Side-chain substitutions in a minibinder for a Streptomyces carrier domain

The target was a carrier domain-containing protein from Streptomyces, possibly a single domain of the full protein, and the binder was a helical minibinder of 76 residues. All structures and all changes in binding described here were computed, and none was checked by measurement.

Target sequence: MTSSTGTPALNEDETRSKVYAIVGAMAPAGDATLTDDTELFADLAYDSLRLIELTLALEEGFGLGELAQERTATVTTLGDIVRLVTEVRRETEARRAEAGR

Starting design: SNLSASEARAREQAMIHLALMIAYGKSDEEIIEYIKKENFTEEEFEHVAELLEALDEKLKERFEKVKKKALKELAQ

The two are predicted to dock like this:
Amino acid sequence: MTSSTGTPALNEDETRSKVYAIVGAMAPAGDATLTDDTELFADLAYDSLRLIELTLALEEGFGLGELAQERTATVTTLGDIVRLVTEVRRETEARRAEAGR
Amino acid sequence: SNLSASEARAREQAMIHLALMIAYGKSDEEIIEYIKKENFTEEEFEHVAELLEALDEKLKERFEKVKKKALKELAQ
């Protein structure tokens, strides 16, 4: 069976909005305007520990399975995070649909 | 001692990757394989231990045990 583009139930704008909220709430320096180009380390003053904490918070906040460690370790912008979370949400939903049968 | 910015960033990414493997509860075998591949220095191991301790002392304790296994295998 061919895969379809039948995952519009996962709203990317909703994902972006929630990612922005979580990242902003956890930022040590919280005055930056948040866009997909905002840099975690340079603009929001994240460090390695805060990135790890953010990863765990995103998994809990979105109900995700574990994020890929290699990809998570290399994120630099809010857009990177939105793309990562969006991809993992789609993968998680696909596994749940398969398992629910 | 004189790492470029991109080299220093790559080392930090490797340390974050290792810390995340511990935090996610990956198997000893998976963690040991990563340690053998990445050739961490003692200073880098100490940095990972500090990150894990800040998250949860139990994560640091597990990391130290798996690190000892990895170093023993590398010494053979």
């Amino acid at each position: 069976m061919t895969s379809s583009t039948g995952t519009p139930a996962l709203n990317e704008d909703e994902t972006r909005s929630k990612v922005y909220a979580i990242v902003g709430a956890m930022a040590p320096a919280g005055d930056a305007t948040l866009t997909d180009d905002t840099e975690l380390f340079a603009d929001l003053a994240y460090d390695s520990l805060r990135l790890i904490e953010l990863t765990l918070a995103l998994e809990e906040g979105f109900g995700l399975g574990e994020l890929a460690q290699e990809r998570t370790a290399t994120v630099t912008t809010l857009g990177d995070i939105v793309r990562l979370v969006t991809e993992v949400r789609r993968e998680t939903e696909a596994r749940r649909a398969e398992a629910g049968r | 001692s004189n790492l470029s910015a991109s080299e220093a960033r790559a080392r930090e990414q490797a340390m974050i990757h290792l810390a995340l493997m511990i935090a996610y509860g990956k198997s000893d075998e998976e963690i040991i394989e990563y340690i053998k591949k990445e050739n961490f220095t003692e200073e880098e191991f100490e940095h990972v231990a500090e990150l894990l301790e800040a998250l949860d002392e139990k994560l640091k304790e597990r990391f130290e045990k798996v690190k000892k296994k990895a170093l023993k295998e590398l010494a053979q």

The starting design lay against the target with its first and third helices. Along the first helix, binder E12 hydrogen-bonded to target S48, and binder Q13 packed against target A73 and T74. Binder I16 rested on target S48, L51 and A73, binder H17 on target Q69 and E70, and binder L20 on target I52, T55 and Q69. Further along, binder Y24 lay across target L56, E59, E66 and Q69, with hydrogen bonds to E59 and the backbone of L67. In the following loop, binder K26 formed a salt bridge with target E66. From the third helix, binder L51, A54 and L55 gathered around target L49, with both leucines also reaching target I52.

Each candidate was made from the best design so far, called the baseline, and compared with it. Substitutions always refer to the binder.

Candidate 1. The Q13H variant's predicted affinity fell below the baseline's. Binder Q13, in the first helix, had packed against target A73 and T74, whereas the histidine variant could not be placed on the target with confidence. A rigid ring may have suited this spot less than a flexible amide, though no new contacts were available to test that idea.

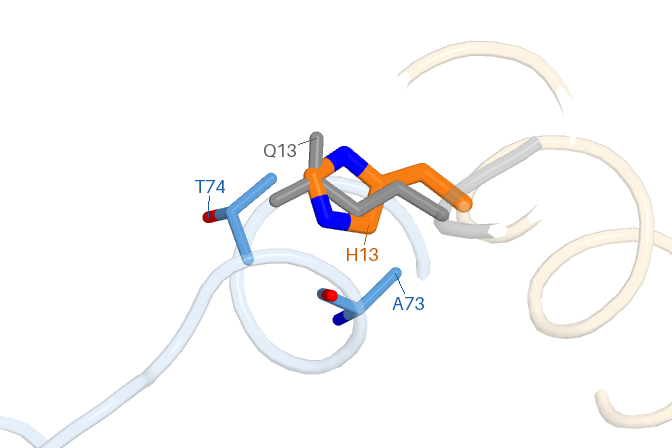
Binder substitution Q13H beside target A73 and T74, with the old side chain in gray, the new one in orange and target residues in blue. These views use one predicted model apiece and draw its polar contacts as dashes; the text goes by what most predictions agree on, which may be fewer bonds.

Candidate 2. What E12R did to predicted binding was weaken it greatly. Binder E12 had both touched and hydrogen-bonded to target S48, and with arginine there the complex had no reliable model. A carboxylate is a good acceptor for a serine hydroxyl, so a longer, positively charged donor was plausibly a poor replacement.

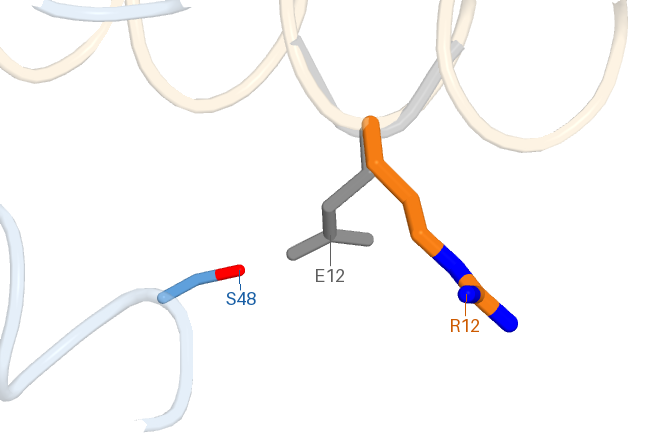
E12R near target S48, with the variant laid onto the earlier design's pose.

Candidate 3. For I16V/L51V, the affinity prediction was a steep decline from the baseline. Binder I16 had covered target S48, L51 and A73, while binder L51, in the third helix, had covered target S48, L49 and I52. The variant's position on the target was uncertain. Valine is shorter than either original residue and may have left this largely nonpolar patch underfilled, but the loss could not be assigned to one substitution.

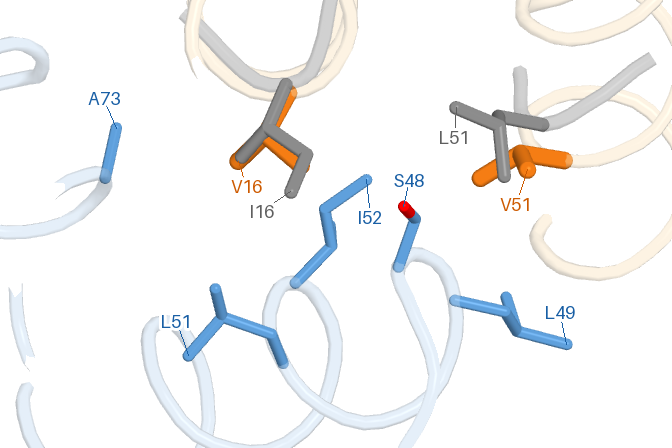
Binder substitutions I16V/L51V with target S48, L49, L51, I52 and A73.

Candidate 4. The Y24R variant was predicted to bind the target far more strongly than the baseline. At the end of the first helix, arginine turned the tyrosine's hydrogen bond with target E59 into a salt bridge, while still packing on target E66 and hydrogen-bonding to the backbone of target L67. The ring's contacts with target L56 and Q69 disappeared, and binder L20 exchanged its contact with Q69 for one with L56. A long, positive hydrogen-bond donor probably suited a site flanked by glutamates better than a neutral aromatic did. This candidate became the baseline.

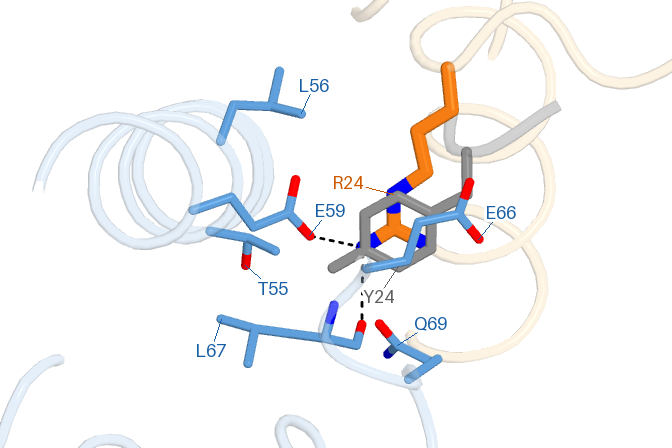
Y24R among target T55, L56, E59, E66, L67 and Q69.

Candidate 5. K26E was a step back from the baseline in computed binding. The lysine in this binder loop had formed a salt bridge with target E66, and the glutamate instead put a negative charge close to that same residue. Trading attraction for repulsion was the likely cost, and the baseline was kept.

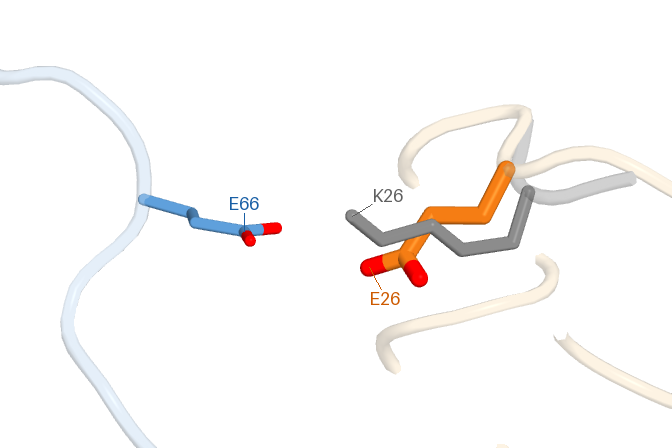
K26E next to target E66.

Candidate 6. The A23N/L55Y variant's modelled affinity sank far below the baseline's. Binder A23, in the first helix, had only grazed target L56, while binder L55, in the third, had packed against target L49, I52 and E53. No dependable bound arrangement emerged for the variant. Both replacements were larger and more polar, so either could have crowded the interface or pressed a polar group against nonpolar surface.

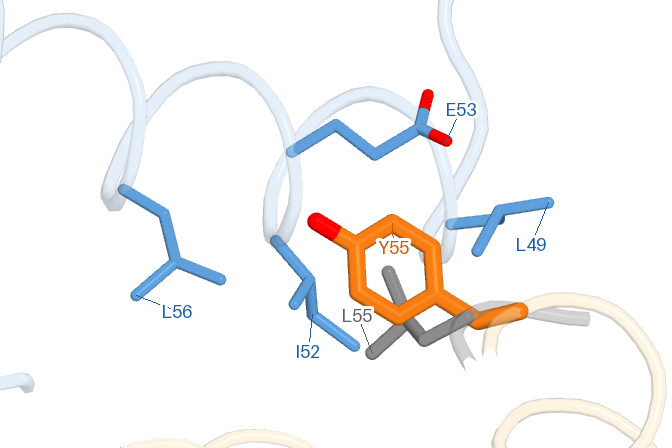
L55Y with target L49, I52, E53 and L56, the variant laid onto the earlier design's pose.

Candidate 7. L20S sharply weakened predicted binding. Binder L20 had sat in the middle of the interface, against target I52, T55 and L56, and the serine variant could not be docked convincingly. Serine is too short and polar to replace that hydrophobic packing, which suggested that the leucine served as an anchor.

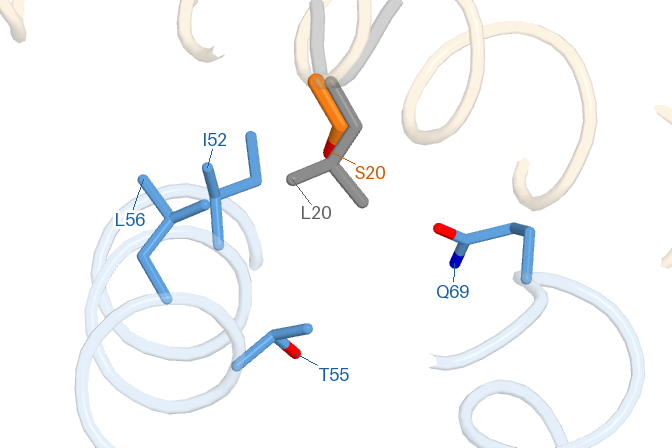
L20S facing target I52, T55, L56 and Q69.

Candidate 8. For Y34K/A54G, the affinity prediction was an improvement over the baseline. Binder position 34, in the second helix, had no lasting contact with the target as either tyrosine or lysine. In the third helix, binder A54 had packed on target L49, whereas glycine only brushed L49 and E53. These contacts did not explain the gain. Removing a methyl group might have eased the fit, or the added positive charge might have complemented an acidic target, but neither substitution was tested alone. Both joined Y24R in the new baseline.

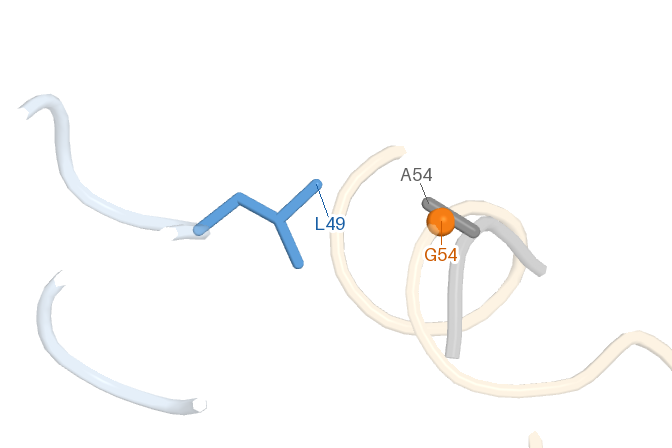
A54G beside target L49.

Candidate 9. The S6P/Q13H variant was expected to bind less strongly than the baseline. Binder position 6, early in the first helix, stayed clear of the target before and after. In the current baseline, binder Q13 packed on target A73 and hydrogen-bonded to target Q69, including through the backbone. Histidine kept only the packing. The lost hydrogen bonding was a plausible cause, although proline might also have disturbed the helix.

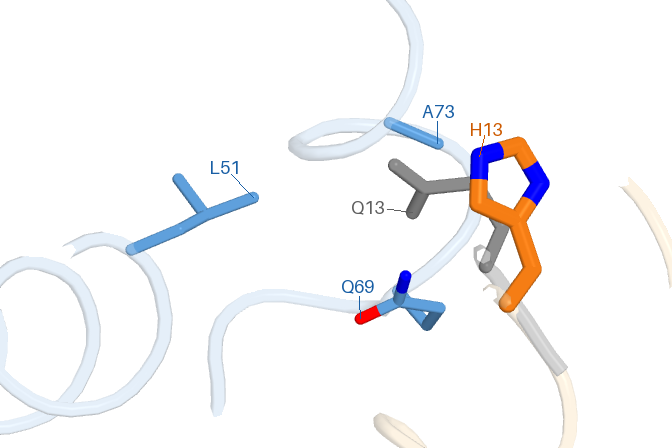
Q13H from the S6P/Q13H candidate, with target L51, Q69 and A73.

Candidate 10. Q13H, on its own in the current baseline, was a regression in computed binding. Binder H13 again touched target A73 without the glutamine's hydrogen bonds to target Q69. This substitution was therefore enough to lower the prediction without the proline, probably because the ring could not reproduce the reach and geometry of the amide.

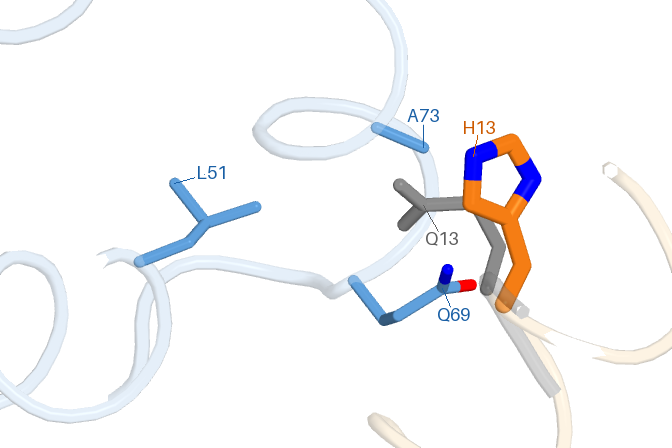
Q13H as a single substitution, with target L51, Q69 and A73.

Candidate 11. The M15A variant's predicted affinity stayed about level with the baseline's. Although binder position 15 lay in the first helix, neither methionine nor alanine made sustained contact with the target. Shortening it apparently removed nothing the interface needed, and the substitution was not carried forward.

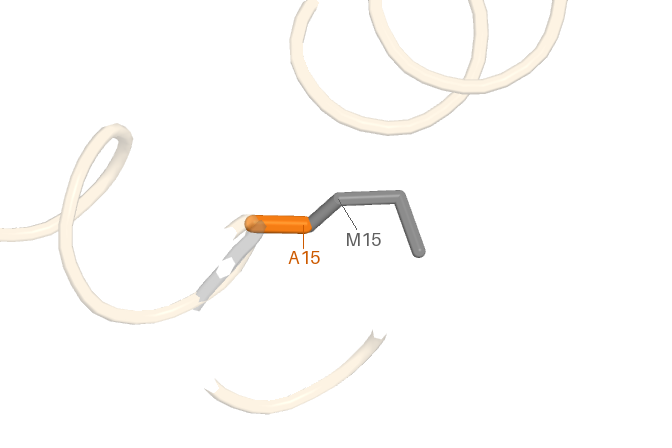
M15A, with no target residue close enough to be drawn.

Candidate 12. What Q13H/M15A did to modelled binding was weaken it. Binder position 15 remained out of contact, and binder H13 kept the packing on target A73 while giving up the hydrogen bonds to target Q69. Since M15A alone had been neutral and Q13H alone unfavorable, the histidine was the likely cause.

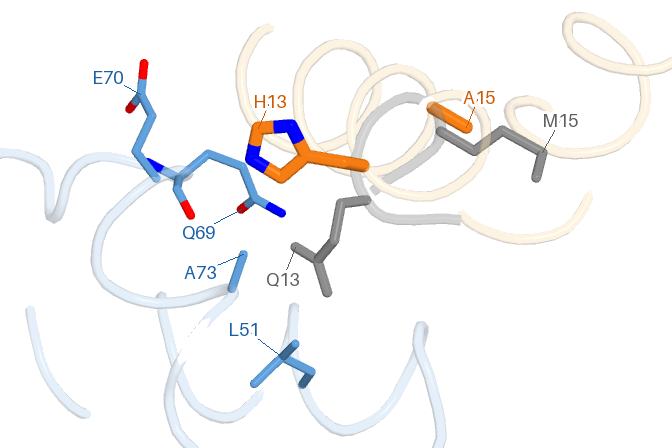
Q13H/M15A with target L51, Q69, E70 and A73.

Candidate 13. For Q13H/I31V, the affinity prediction was a decline from the baseline. Binder position 31, in the second helix, did not engage the target with either side chain. This time binder H13 hydrogen-bonded to the backbone of target A73 as well as packing on it, but the links to target Q69 were still missing. The new bond seemed not to make up for them, though an effect of I31V could not be excluded.

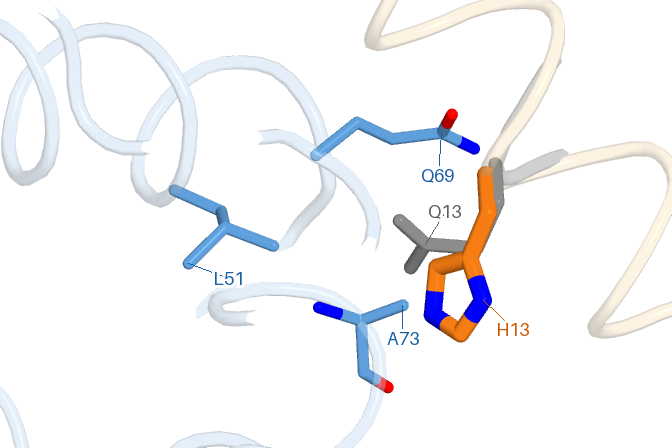
Q13H from the Q13H/I31V candidate, with target L51, Q69 and A73.

Candidate 14. The I16W variant was predicted to bind far less strongly than the baseline. Binder I16 had packed on target S48 and I52, and tryptophan packed on target L51 and I52 instead. Binder R24 gained a salt bridge with target E66, but binder E12 lost its hydrogen bond to target S48, and binder L51 lost contact with target L49. The bulky ring probably shifted the binder, at a cost that outweighed the new salt bridge.

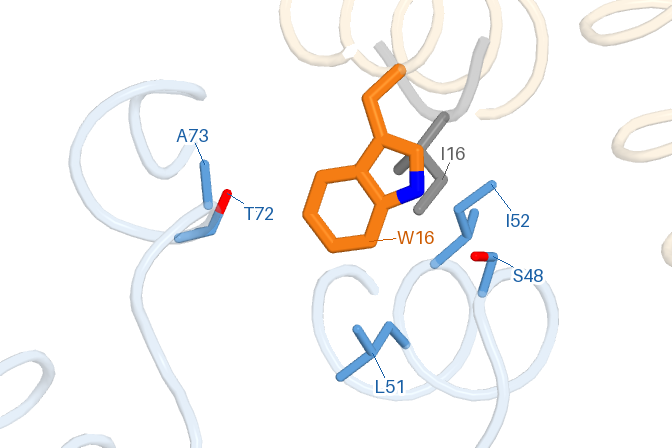
I16W among target S48, L51, I52, T72 and A73.

Candidate 15. G54L was a large step back from the baseline in computed binding. Binder G54 had only skimmed target L49 and E53, and the leucine variant had no trustworthy placement. A leucine facing target L49 might look like a chance for hydrophobic packing, but the third helix probably passed too close to leave room for it.

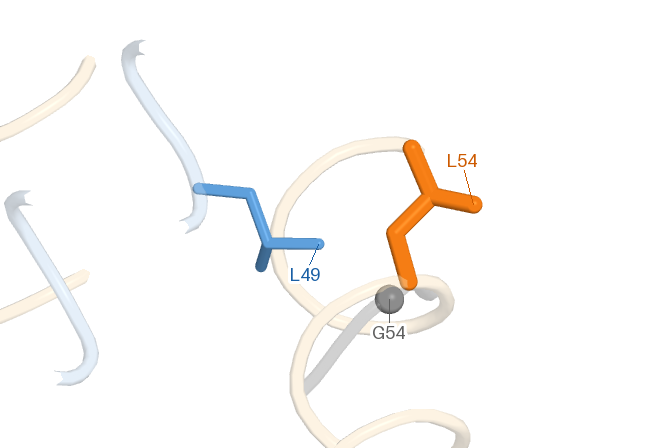
G54L beside target L49.

Candidate 16. The R9F/R24V variant's predicted affinity dropped far below the baseline's. Binder R9, in the first helix, had only lightly touched target A73 through T76. Binder R24 had supplied the salt bridge to target E59, packing on E66 and a hydrogen bond to the L67 backbone. The variant's binding mode was unresolved. Valine has neither the charge nor the reach for those interactions, making it the likelier culprit, but the phenylalanine's share was unknown.

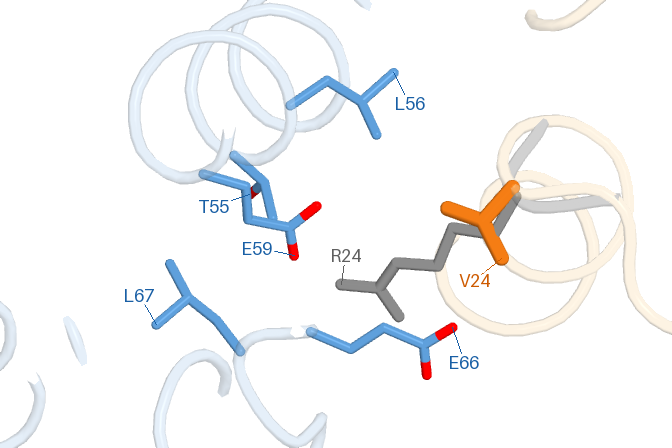
R24V with target T55, L56, E59, E66 and L67, the variant laid onto the earlier design's pose.

Candidate 17. R9A left predicted binding about as it was. Alanine gave up binder R9's glancing contacts with target A73, T74, V75 and T76, which suggested that they had contributed little. The baseline was unchanged.

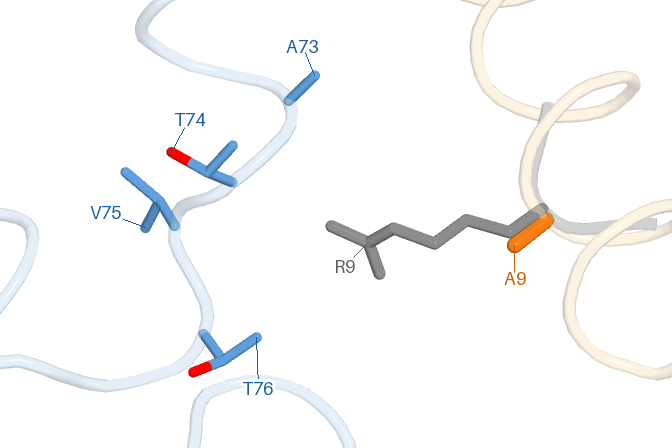
R9A near target A73, T74, V75 and T76.

The best design overall was candidate 8, carrying Y24R/Y34K/A54G. It was predicted to bind far more strongly than the starting design, and its interface was modelled with confidence.

Final design: SNLSASEARAREQAMIHLALMIARGKSDEEIIEKIKKENFTEEEFEHVAELLEGLDEKLKERFEKVKKKALKELAQ

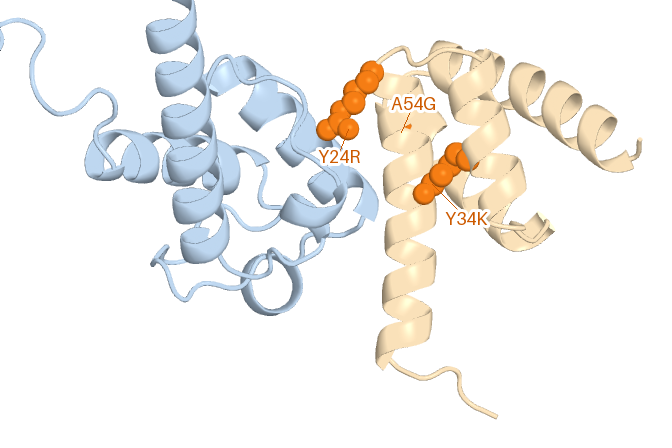
The whole final complex, with the target in pale blue, the binder in pale orange and the side chains that differ from the start as orange spheres.

For this target, the predictions favored a closely fitted hydrophobic center. Binder I16, L20, L51 and L55 covered the target's helical surface from S48 to L56, and medium-sized aliphatic side chains appeared to suit it. The evidence was most direct at binder positions 16 and 20, since 51 and 55 were changed only in pairs. Binder position 54, opposite target L49, appeared to need a very small residue.

Around that center, the predictions favored positive charge facing the target's acidic edge, with binder R24 reaching target E59 and the L67 backbone, and binder K26 pairing with target E66. They also favored keeping binder E12 against target S48 and binder Q13 against target Q69 and A73. Binder H17 packed on target Q69 but was never varied, while binder positions 9 and 15 each tolerated alanine. The choices they argued against were arginine at binder position 12, histidine at 13, a bulky aromatic at 16, a small polar residue at 20, negative charge at 26 and a large side chain at 54.